# Fitting a minibinder to an anti-sigma factor antagonist

A phenylalanine sits in a loop of the target, an anti-sigma factor antagonist, with acidic side chains nearby. Beside it runs a helix that offers proline, arginine and several nonpolar residues. A 92-residue minibinder lies across this site. Every structure and outcome here is computed from modelled complexes rather than measured.

Target sequence: MALPQLNVHRHDRNTHALLTLAGEIDLTTAPLVRAALTECLRDGIRTVDVDLTAITFCDGSGLNAFLTAYQIAHEAGTTVQLHHPPPPTARVIEITGSGFLLHELHALPRTPAARRVPAASGGAL

Starting binder: NSMKAHFSFLIVIVERLIREYRGREPDERTRRVLEKLEQIKEILEKVYDNDGDIEALDLEEISRLSKEIFYDAKDDEDFQVKILLLFPLIVN

The two are predicted to dock like this:
Amino acid sequence: MALPQLNVHRHDRNTHALLTLAGEIDLTTAPLVRAALTECLRDGIRTVDVDLTAITFCDGSGLNAFLTAYQIAHEAGTTVQLHHPPPPTARVIEITGSGFLLHELHALPRTPAARRVPAASGGAL
Amino acid sequence: NSMKAHFSFLIVIVERLIREYRGREPDERTRRVLEKLEQIKEILEKVYDNDGDIEALDLEEISRLSKEIFYDAKDDEDFQVKILLLFPLIVN
Repeated sequence: MALPQLNVHRHDRNTHALLTLAGEIDLTTAPLVRAALTECLRDGIRTVDVDLTAITFCDGSGLNAFLTAYQIAHEAGTTVQLHHPPPPTARVIEITGSGFLLHELHALPRTPAARRVPAASGGAL
Repeated sequence: NSMKAHFSFLIVIVERLIREYRGREPDERTRRVLEKLEQIKEILEKVYDNDGDIEALDLEEISRLSKEIFYDAKDDEDFQVKILLLFPLIVN
């Protein structure tokens, strides 16, 4: 039996989901990644960690899926982080200005007393 | 139109990748990479000639060729990065 091009495994703990991906993320398989991330948001997950250790290929199709999911999650107050991307993919992520997928985006000058930003979260998601 | 200009720019990028990779020692892997880059260039030229109107089958073929090049270039991470950057430019 041939192995699928991409496997997605999800393990939840409270409102935290670990997505473990194995195989290739390309034009054909990126929709599966998008669907998995969308399902996390629908299920009320607040923290999504994506383990890319077993990924051998991830091009712009995959990056777009992660960027789209990150944007939607961010508006809903959910965090999405990628871990252990293939080295060439990690470099592409940094070059394209998408480094926030691999790191905390920034520590705004966010002393809570000094800055109470009314959260324009997409809370209705 | 802006789509034709976009694909003209992509053709220039692919031509540069071909010139860069041609500087390597001529072996079978180098030959395969160059052949596949030429195939990508031919598809982009077809799209340019069709006013930048890329078909799903063309996009699928470029995706397949790019991935094959990526694996053929496993000893050259810098080149692999350039190949990965090419595809987002084609889709966008």

The binder meets the target with helices 3 and 4. Helix 3 covers target E24, D26, L27 and the phenylalanine, F57. Helix 4 runs from target P87, P88 and R91, past V92 and I95, to D59 and G60. Both chains have a proline at position 88, so target residues are marked as such throughout, and unmarked ones belong to the binder. Each mutant is built on the parent, the best design so far, and compared with it.

## Helix 1 and the face toward target P88

M3→K is likely, relative to the parent, to be neutral for predicted binding. Position 3 lies in helix 1, and neither methionine nor lysine makes a lasting contact with the target. The new charge presumably has nothing to act on across the interface. The starting design remains the parent.

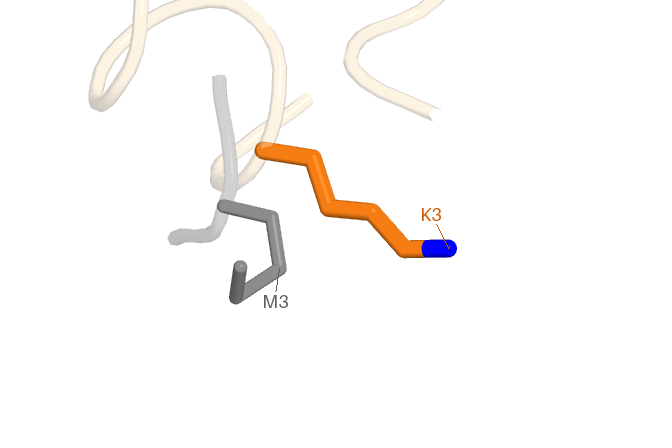
M3→K with no target residue near enough to draw; close-ups show the old side chain in gray, the new one in orange and target residues in blue. These views use one predicted model apiece and draw its polar contacts as dashes; the text counts only contacts that most of the models share.

Predicted consequence of Q80→I: greatly weakened binding. Q80, in helix 4, rests against target P88, and isoleucine does the same, so the contacts do not explain the drop. Losing the polar amide may matter, or a side chain that branches close to the backbone may fit poorly here. The parent keeps Q80.

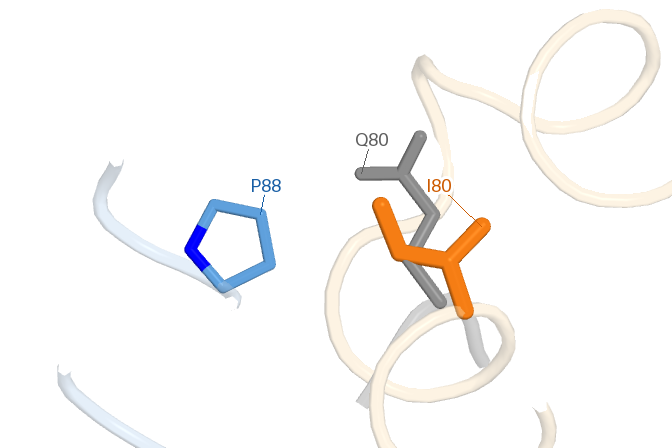
Q80→I beside target P88.

The F70→L + E77→A + L84→P + F87→W mutant probably binds far less strongly, and its model has no reliable placement on the target. In the parent, F70 lies against target F57 and P88, and E77 forms a salt bridge with target R91. L84 sits among target F57, D59, P88 and V92, while F87 covers target L27 and D59. Proline lacks a backbone NH and could distort helix 4, but a charge pair is also removed and the aromatic side chains are resized. No single swap can be blamed, and none is kept.

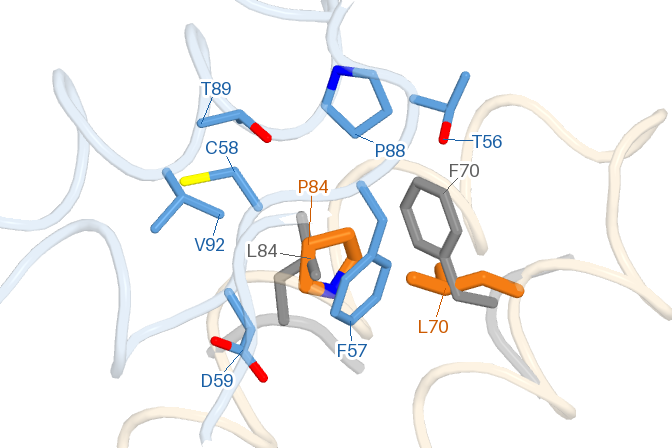
L84→P and F70→L, laid onto the parent's pose, with target F57, D59, P88 and V92.

Incorporating V81→P is expected to reduce affinity. Proline touches target P88 and R91 just as valine does, but contacts shift elsewhere. Y71 loses its hydrogen bond to target T56, K67 stops packing against target E24, and E77 leaves target P87. In exchange, Y71 reaches target F57, and F87 meets target G60 and S61. Such scattered changes suggest that proline in helix 4 alters how the whole binder sits. V81 stays.

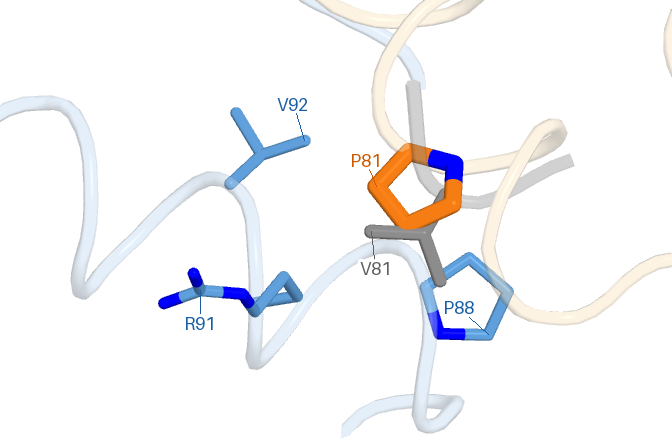
V81→P with target P88, R91 and V92, the parent laid onto the mutant's pose.

## Across target F57 and I95

E60→R + F70→H + L85→Y + N92→F is likely, by the prediction, to be detrimental to binding. Position 60 only grazes target L27 with either charge, and H70 keeps a ring against target F57 and P88. Where L85 touches target V92 and I95, tyrosine lies over target I95 and T96. At the chain's end, F92 makes fuller contact with target N64. The more polar ring at 70 or the move away from target V92 could be costly, but these effects are not separated. The parent stands.

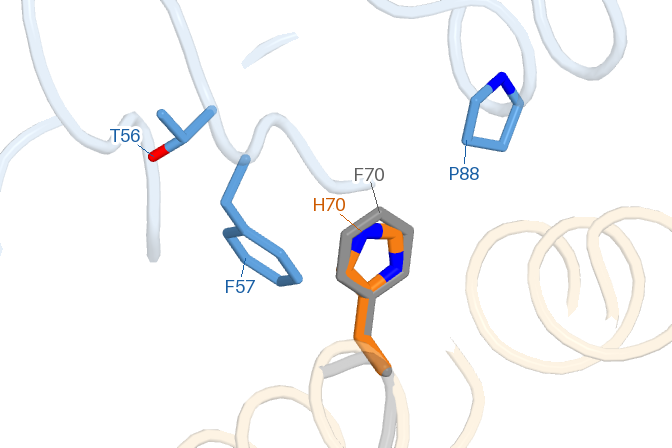
F70→H beside target T56, F57 and P88.

Computed consequence of S63→N + K67→R + F70→I + L85→V: much weaker binding. The mutant has no dependable bound arrangement, so only the old contacts can be read. S63 touches target L27, while K67 lies along target F57 and forms salt bridges with target E24 and D26. Arginine retains that charge but changes its reach and shape. The other swaps remove the ring facing target F57 and P88 and shorten the side chain facing target V92 and I95. Each change looks modest, yet together they appear to spoil the fit. All are dropped.

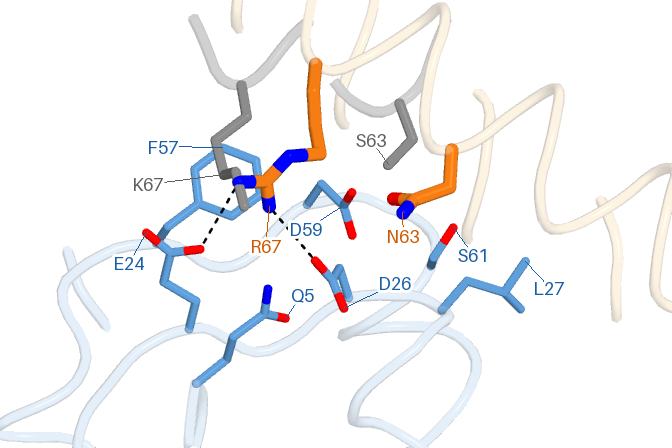
K67→R and S63→N with target E24, D26, L27 and F57.

The F70→L + E77→F + L85→H + V91→H mutant is predicted to bind far less strongly. Again the position of the binder on the target is uncertain. Leucine removes the aromatic ring at 70, phenylalanine cannot replace the salt bridge to target R91, and histidine brings polar atoms to a position that faces target V92 and I95. V91 only brushes target N64 in the parent. F70→L has now appeared in two poor mutants, but always in company, so its own cost is unknown. Nothing carries forward.

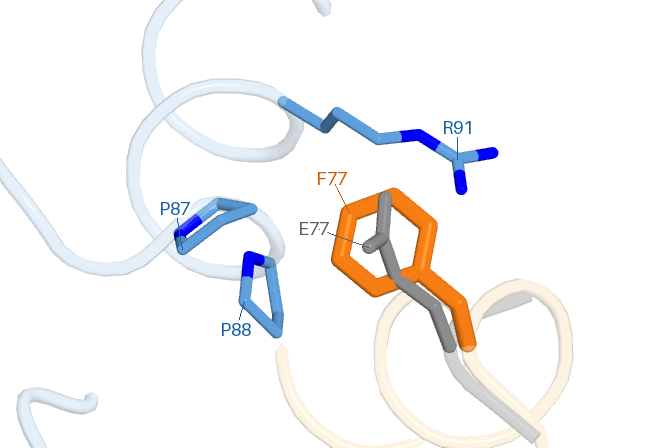
E77→F, laid onto the parent's pose, near target P87, P88 and R91.

## Along the target loop from F57 to D59

Incorporating L84→A is predicted to reduce affinity sharply. Leucine spans the gap between the target's loop, at F57 and D59, and its helix, at P88 and V92. Alanine loses this packing and shows only a backbone-to-backbone hydrogen bond with target G60. A methyl group is probably too small to fill the space, and the hydrogen bond does not appear to compensate. L84 is retained.

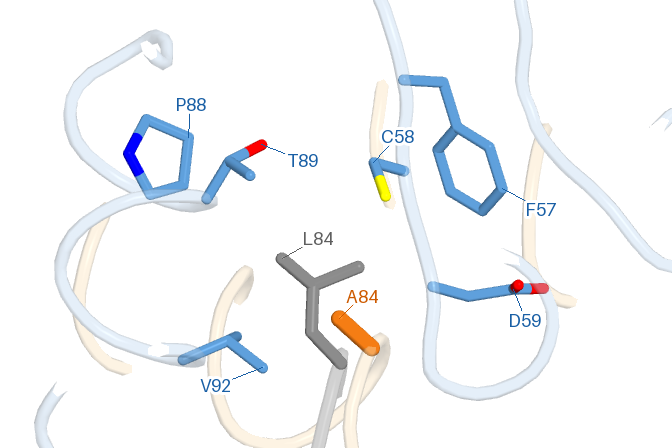
L84→A among target F57, D59, P88 and V92.

L44→F + S63→A + F70→Y + F87→S is likely to be neutral for modelled binding. Position 44, in helix 2, has no regular target partner before or after. A63 still touches target L27, and Y70 still lies against target F57 and P88. S87 gives up the ring's packing on target L27 and D59 and merely skims target G60, which binder P88 no longer packs against. The bulk of F87 seems dispensable, unless another swap offsets its loss. The parent is unchanged.

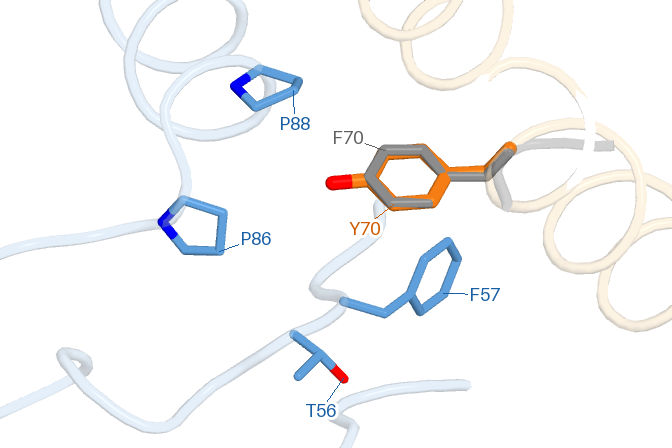
F70→Y with target T56, F57, P86 and P88.

Expected consequence of L84→Y: severely weakened binding. Tyrosine stays against target D59 and V92, adds target C58, G60 and T89, and forms a hydrogen bond with the backbone of target D59. However, it leaves target F57 and P88, and neighbouring L85 loses target I95. Both the smaller alanine and the larger tyrosine thus give up the same link between target F57 and P88. Leucine's shape seems to be worth more than an added hydrogen bond, and it stays.

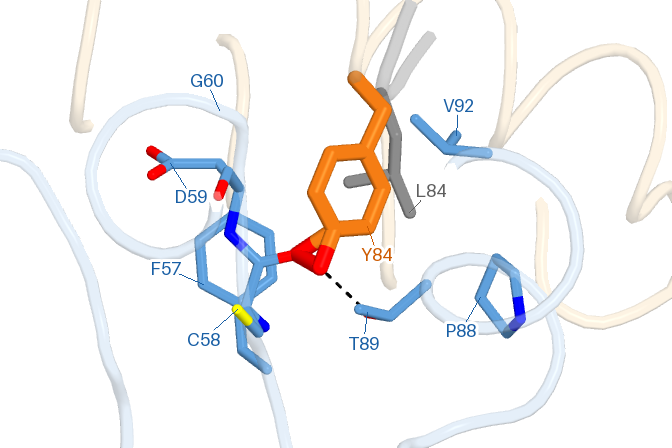
L84→Y among target F57, C58, D59, G60, P88, T89 and V92.

The D27→N + F70→Y + A73→T + F87→G mutant is predicted to bind about as strongly as the parent. Loop position 27 and helix 3 position 73 hold no persistent target contact in either form. Tyrosine again preserves the packing against target F57 and P88. G87, with no side chain, makes only glancing contact with target G60, which supports the idea that a large residue is unnecessary there. These swaps are not adopted.

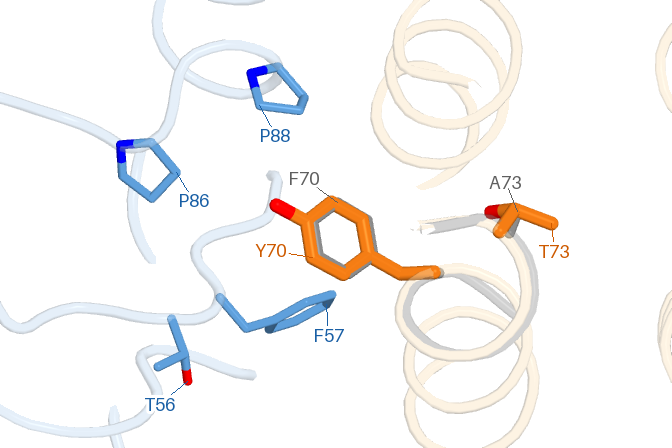
F70→Y and A73→T with target T56, F57, P86 and P88.

## The target's acidic side chains and G60

Incorporating K67→T is expected to cut affinity substantially. Lysine suits this spot in helix 3: its long carbon chain lies against target E24 and F57, and its charged tip pairs with target E24 and D26. Threonine is short and uncharged, and the mutant finds no trustworthy position on the target. The single swap shows that K67 matters in the models, though it does not separate charge from reach. The parent keeps lysine.

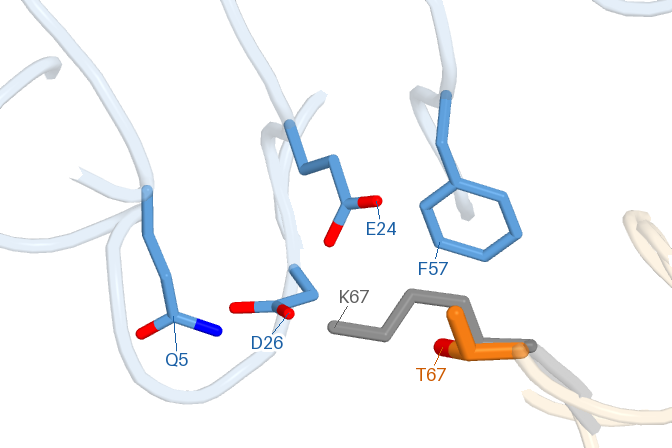
K67→T with target Q5, E24, D26 and F57.

E60→L + F70→Y + K74→S + F87→S is likely, relative to the parent, to benefit predicted binding. E60 grazes target L27, and leucine lightly touches both target L27 and T28. Y70 holds the packing on target F57 and P88, and loop position 74 has no stable partner either way. S87 gives up target L27 but stays against target D59 and now forms a hydrogen bond with it.

A hydroxyl suits that aspartate, and removing a negative charge near an acidic part of the target may also help. Still, F70→Y and F87→S appeared together earlier without a gain, and without this hydrogen bond, so the credit belongs to the combination. This mutant becomes the parent.

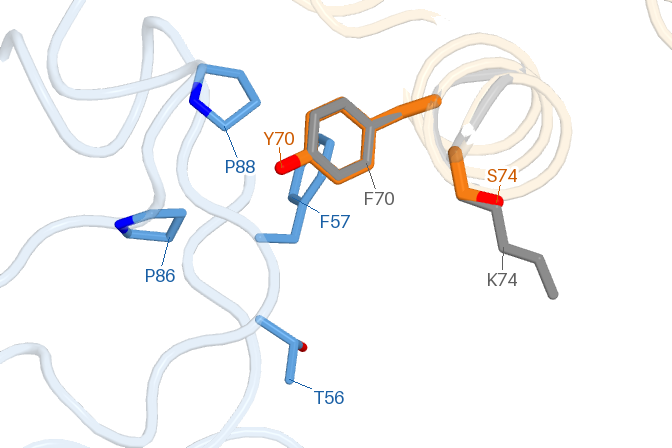
F70→Y and K74→S with target T56, F57, P86 and P88.

Modelled consequence of P88→V in the binder: strengthened binding. Valine sits against target G60 as proline does, and the gains appear around it. S87 forms a hydrogen bond with the backbone of target G60, V91 packs against the same glycine, and N92 forms a hydrogen bond with target N64. Restoring a backbone NH may let the end of helix 4 settle closer to the target, where glycine leaves room for a near approach. The swap joins the parent.

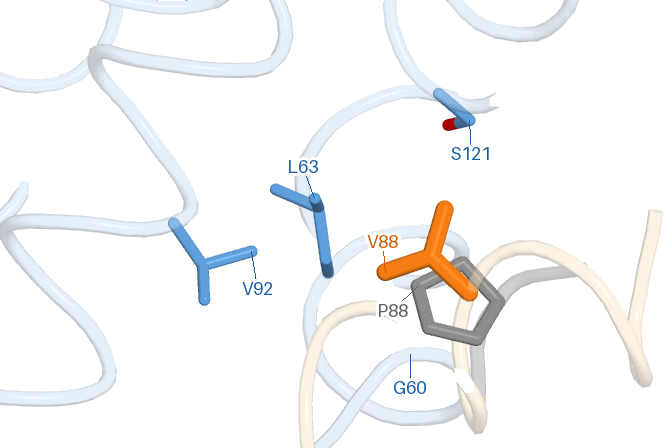
P88→V with target G60, L63 and V92, the previous parent laid onto the mutant's pose.

## The edges at target R91 and N64

The F9→A + L59→E + E77→N + V81→Q mutant is predicted to bind less strongly. Position 9 makes no lasting target contact, and E59 still touches target L27, though it puts a charge beside a nonpolar side chain. N77 stays against target P88 but loses the salt bridge to target R91, as does the unchanged D78. Q81 keeps target R91 and loses target P88. Weaker pairing with the arginine is a plausible cause, but poorer packing could contribute. The parent is kept.

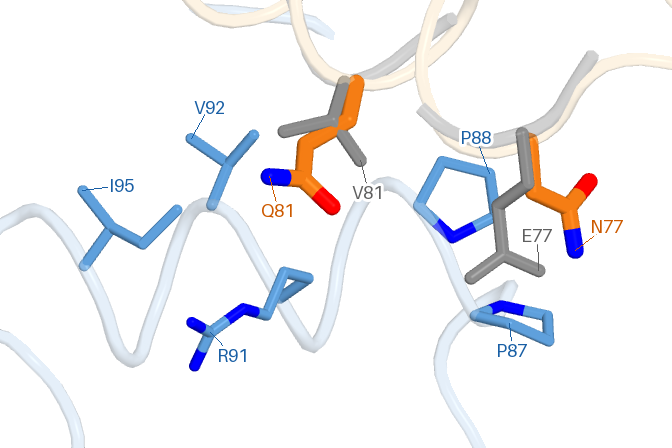
V81→Q and E77→N with target P87, P88, R91, V92 and I95.

Incorporating R16→E + R22→K + L57→D + N92→S is not expected to alter affinity appreciably. Positions 16 and 22 in helix 1 and 57 in helix 3 have no consistent target contacts before or after. Serine at 92 loses the hydrogen bond to target N64, which suggests that this terminal contact adds little. The swaps are not carried forward.

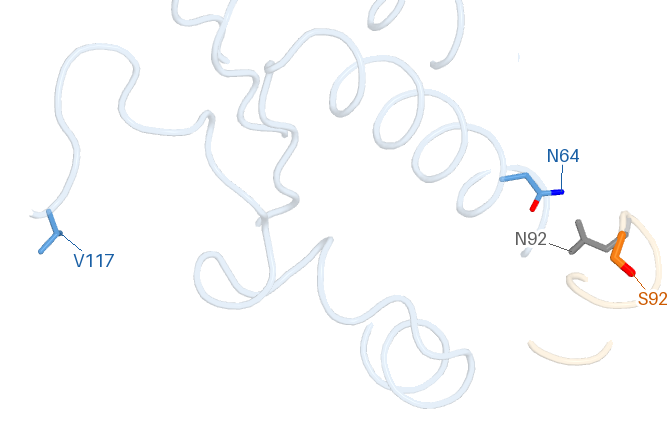
N92→S with target N64 and V117.

## The whole interface

The best design carries E60→L + F70→Y + K74→S + F87→S + P88→V. It is predicted to bind far better than the starting binder, and its interface is modelled with confidence.

Final binder: NSMKAHFSFLIVIVERLIREYRGREPDERTRRVLEKLEQIKEILEKVYDNDGDIEALDLLEISRLSKEIYYDASDDEDFQVKILLLSVLIVN

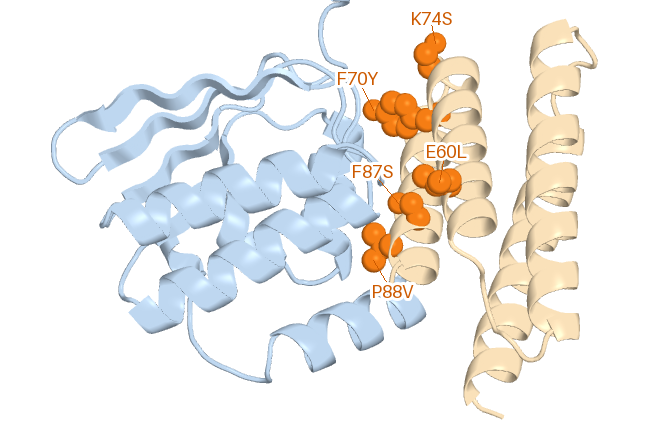
The final complex, with the target in pale blue, the binder in pale orange and the side chains that differ from the start as orange spheres.

Single swaps give the clearest picture of what this target wants. The predictions favor leucine at 84, fitted between target F57, P88 and V92, and a long, positive lysine at 67, reaching target E24 and D26. They also prefer glutamine to isoleucine at 80, for unclear reasons, and valine to proline at both 81 and 88.

Combined swaps give more tentative guidance. The better models have phenylalanine or tyrosine at 70 against target F57 and P88, acidic residues at 77 and 78 facing target R91, and leucine at 85 over target V92 and I95. Position 87 can be small, with serine able to form hydrogen bonds around target D59 and G60, and leucine at 60 rests on target L27 in the final complex.

The predictions argue against placing proline along the contact face of helix 4, removing the charges that pair with the target, or trading the fit of L84 for a new hydrogen bond.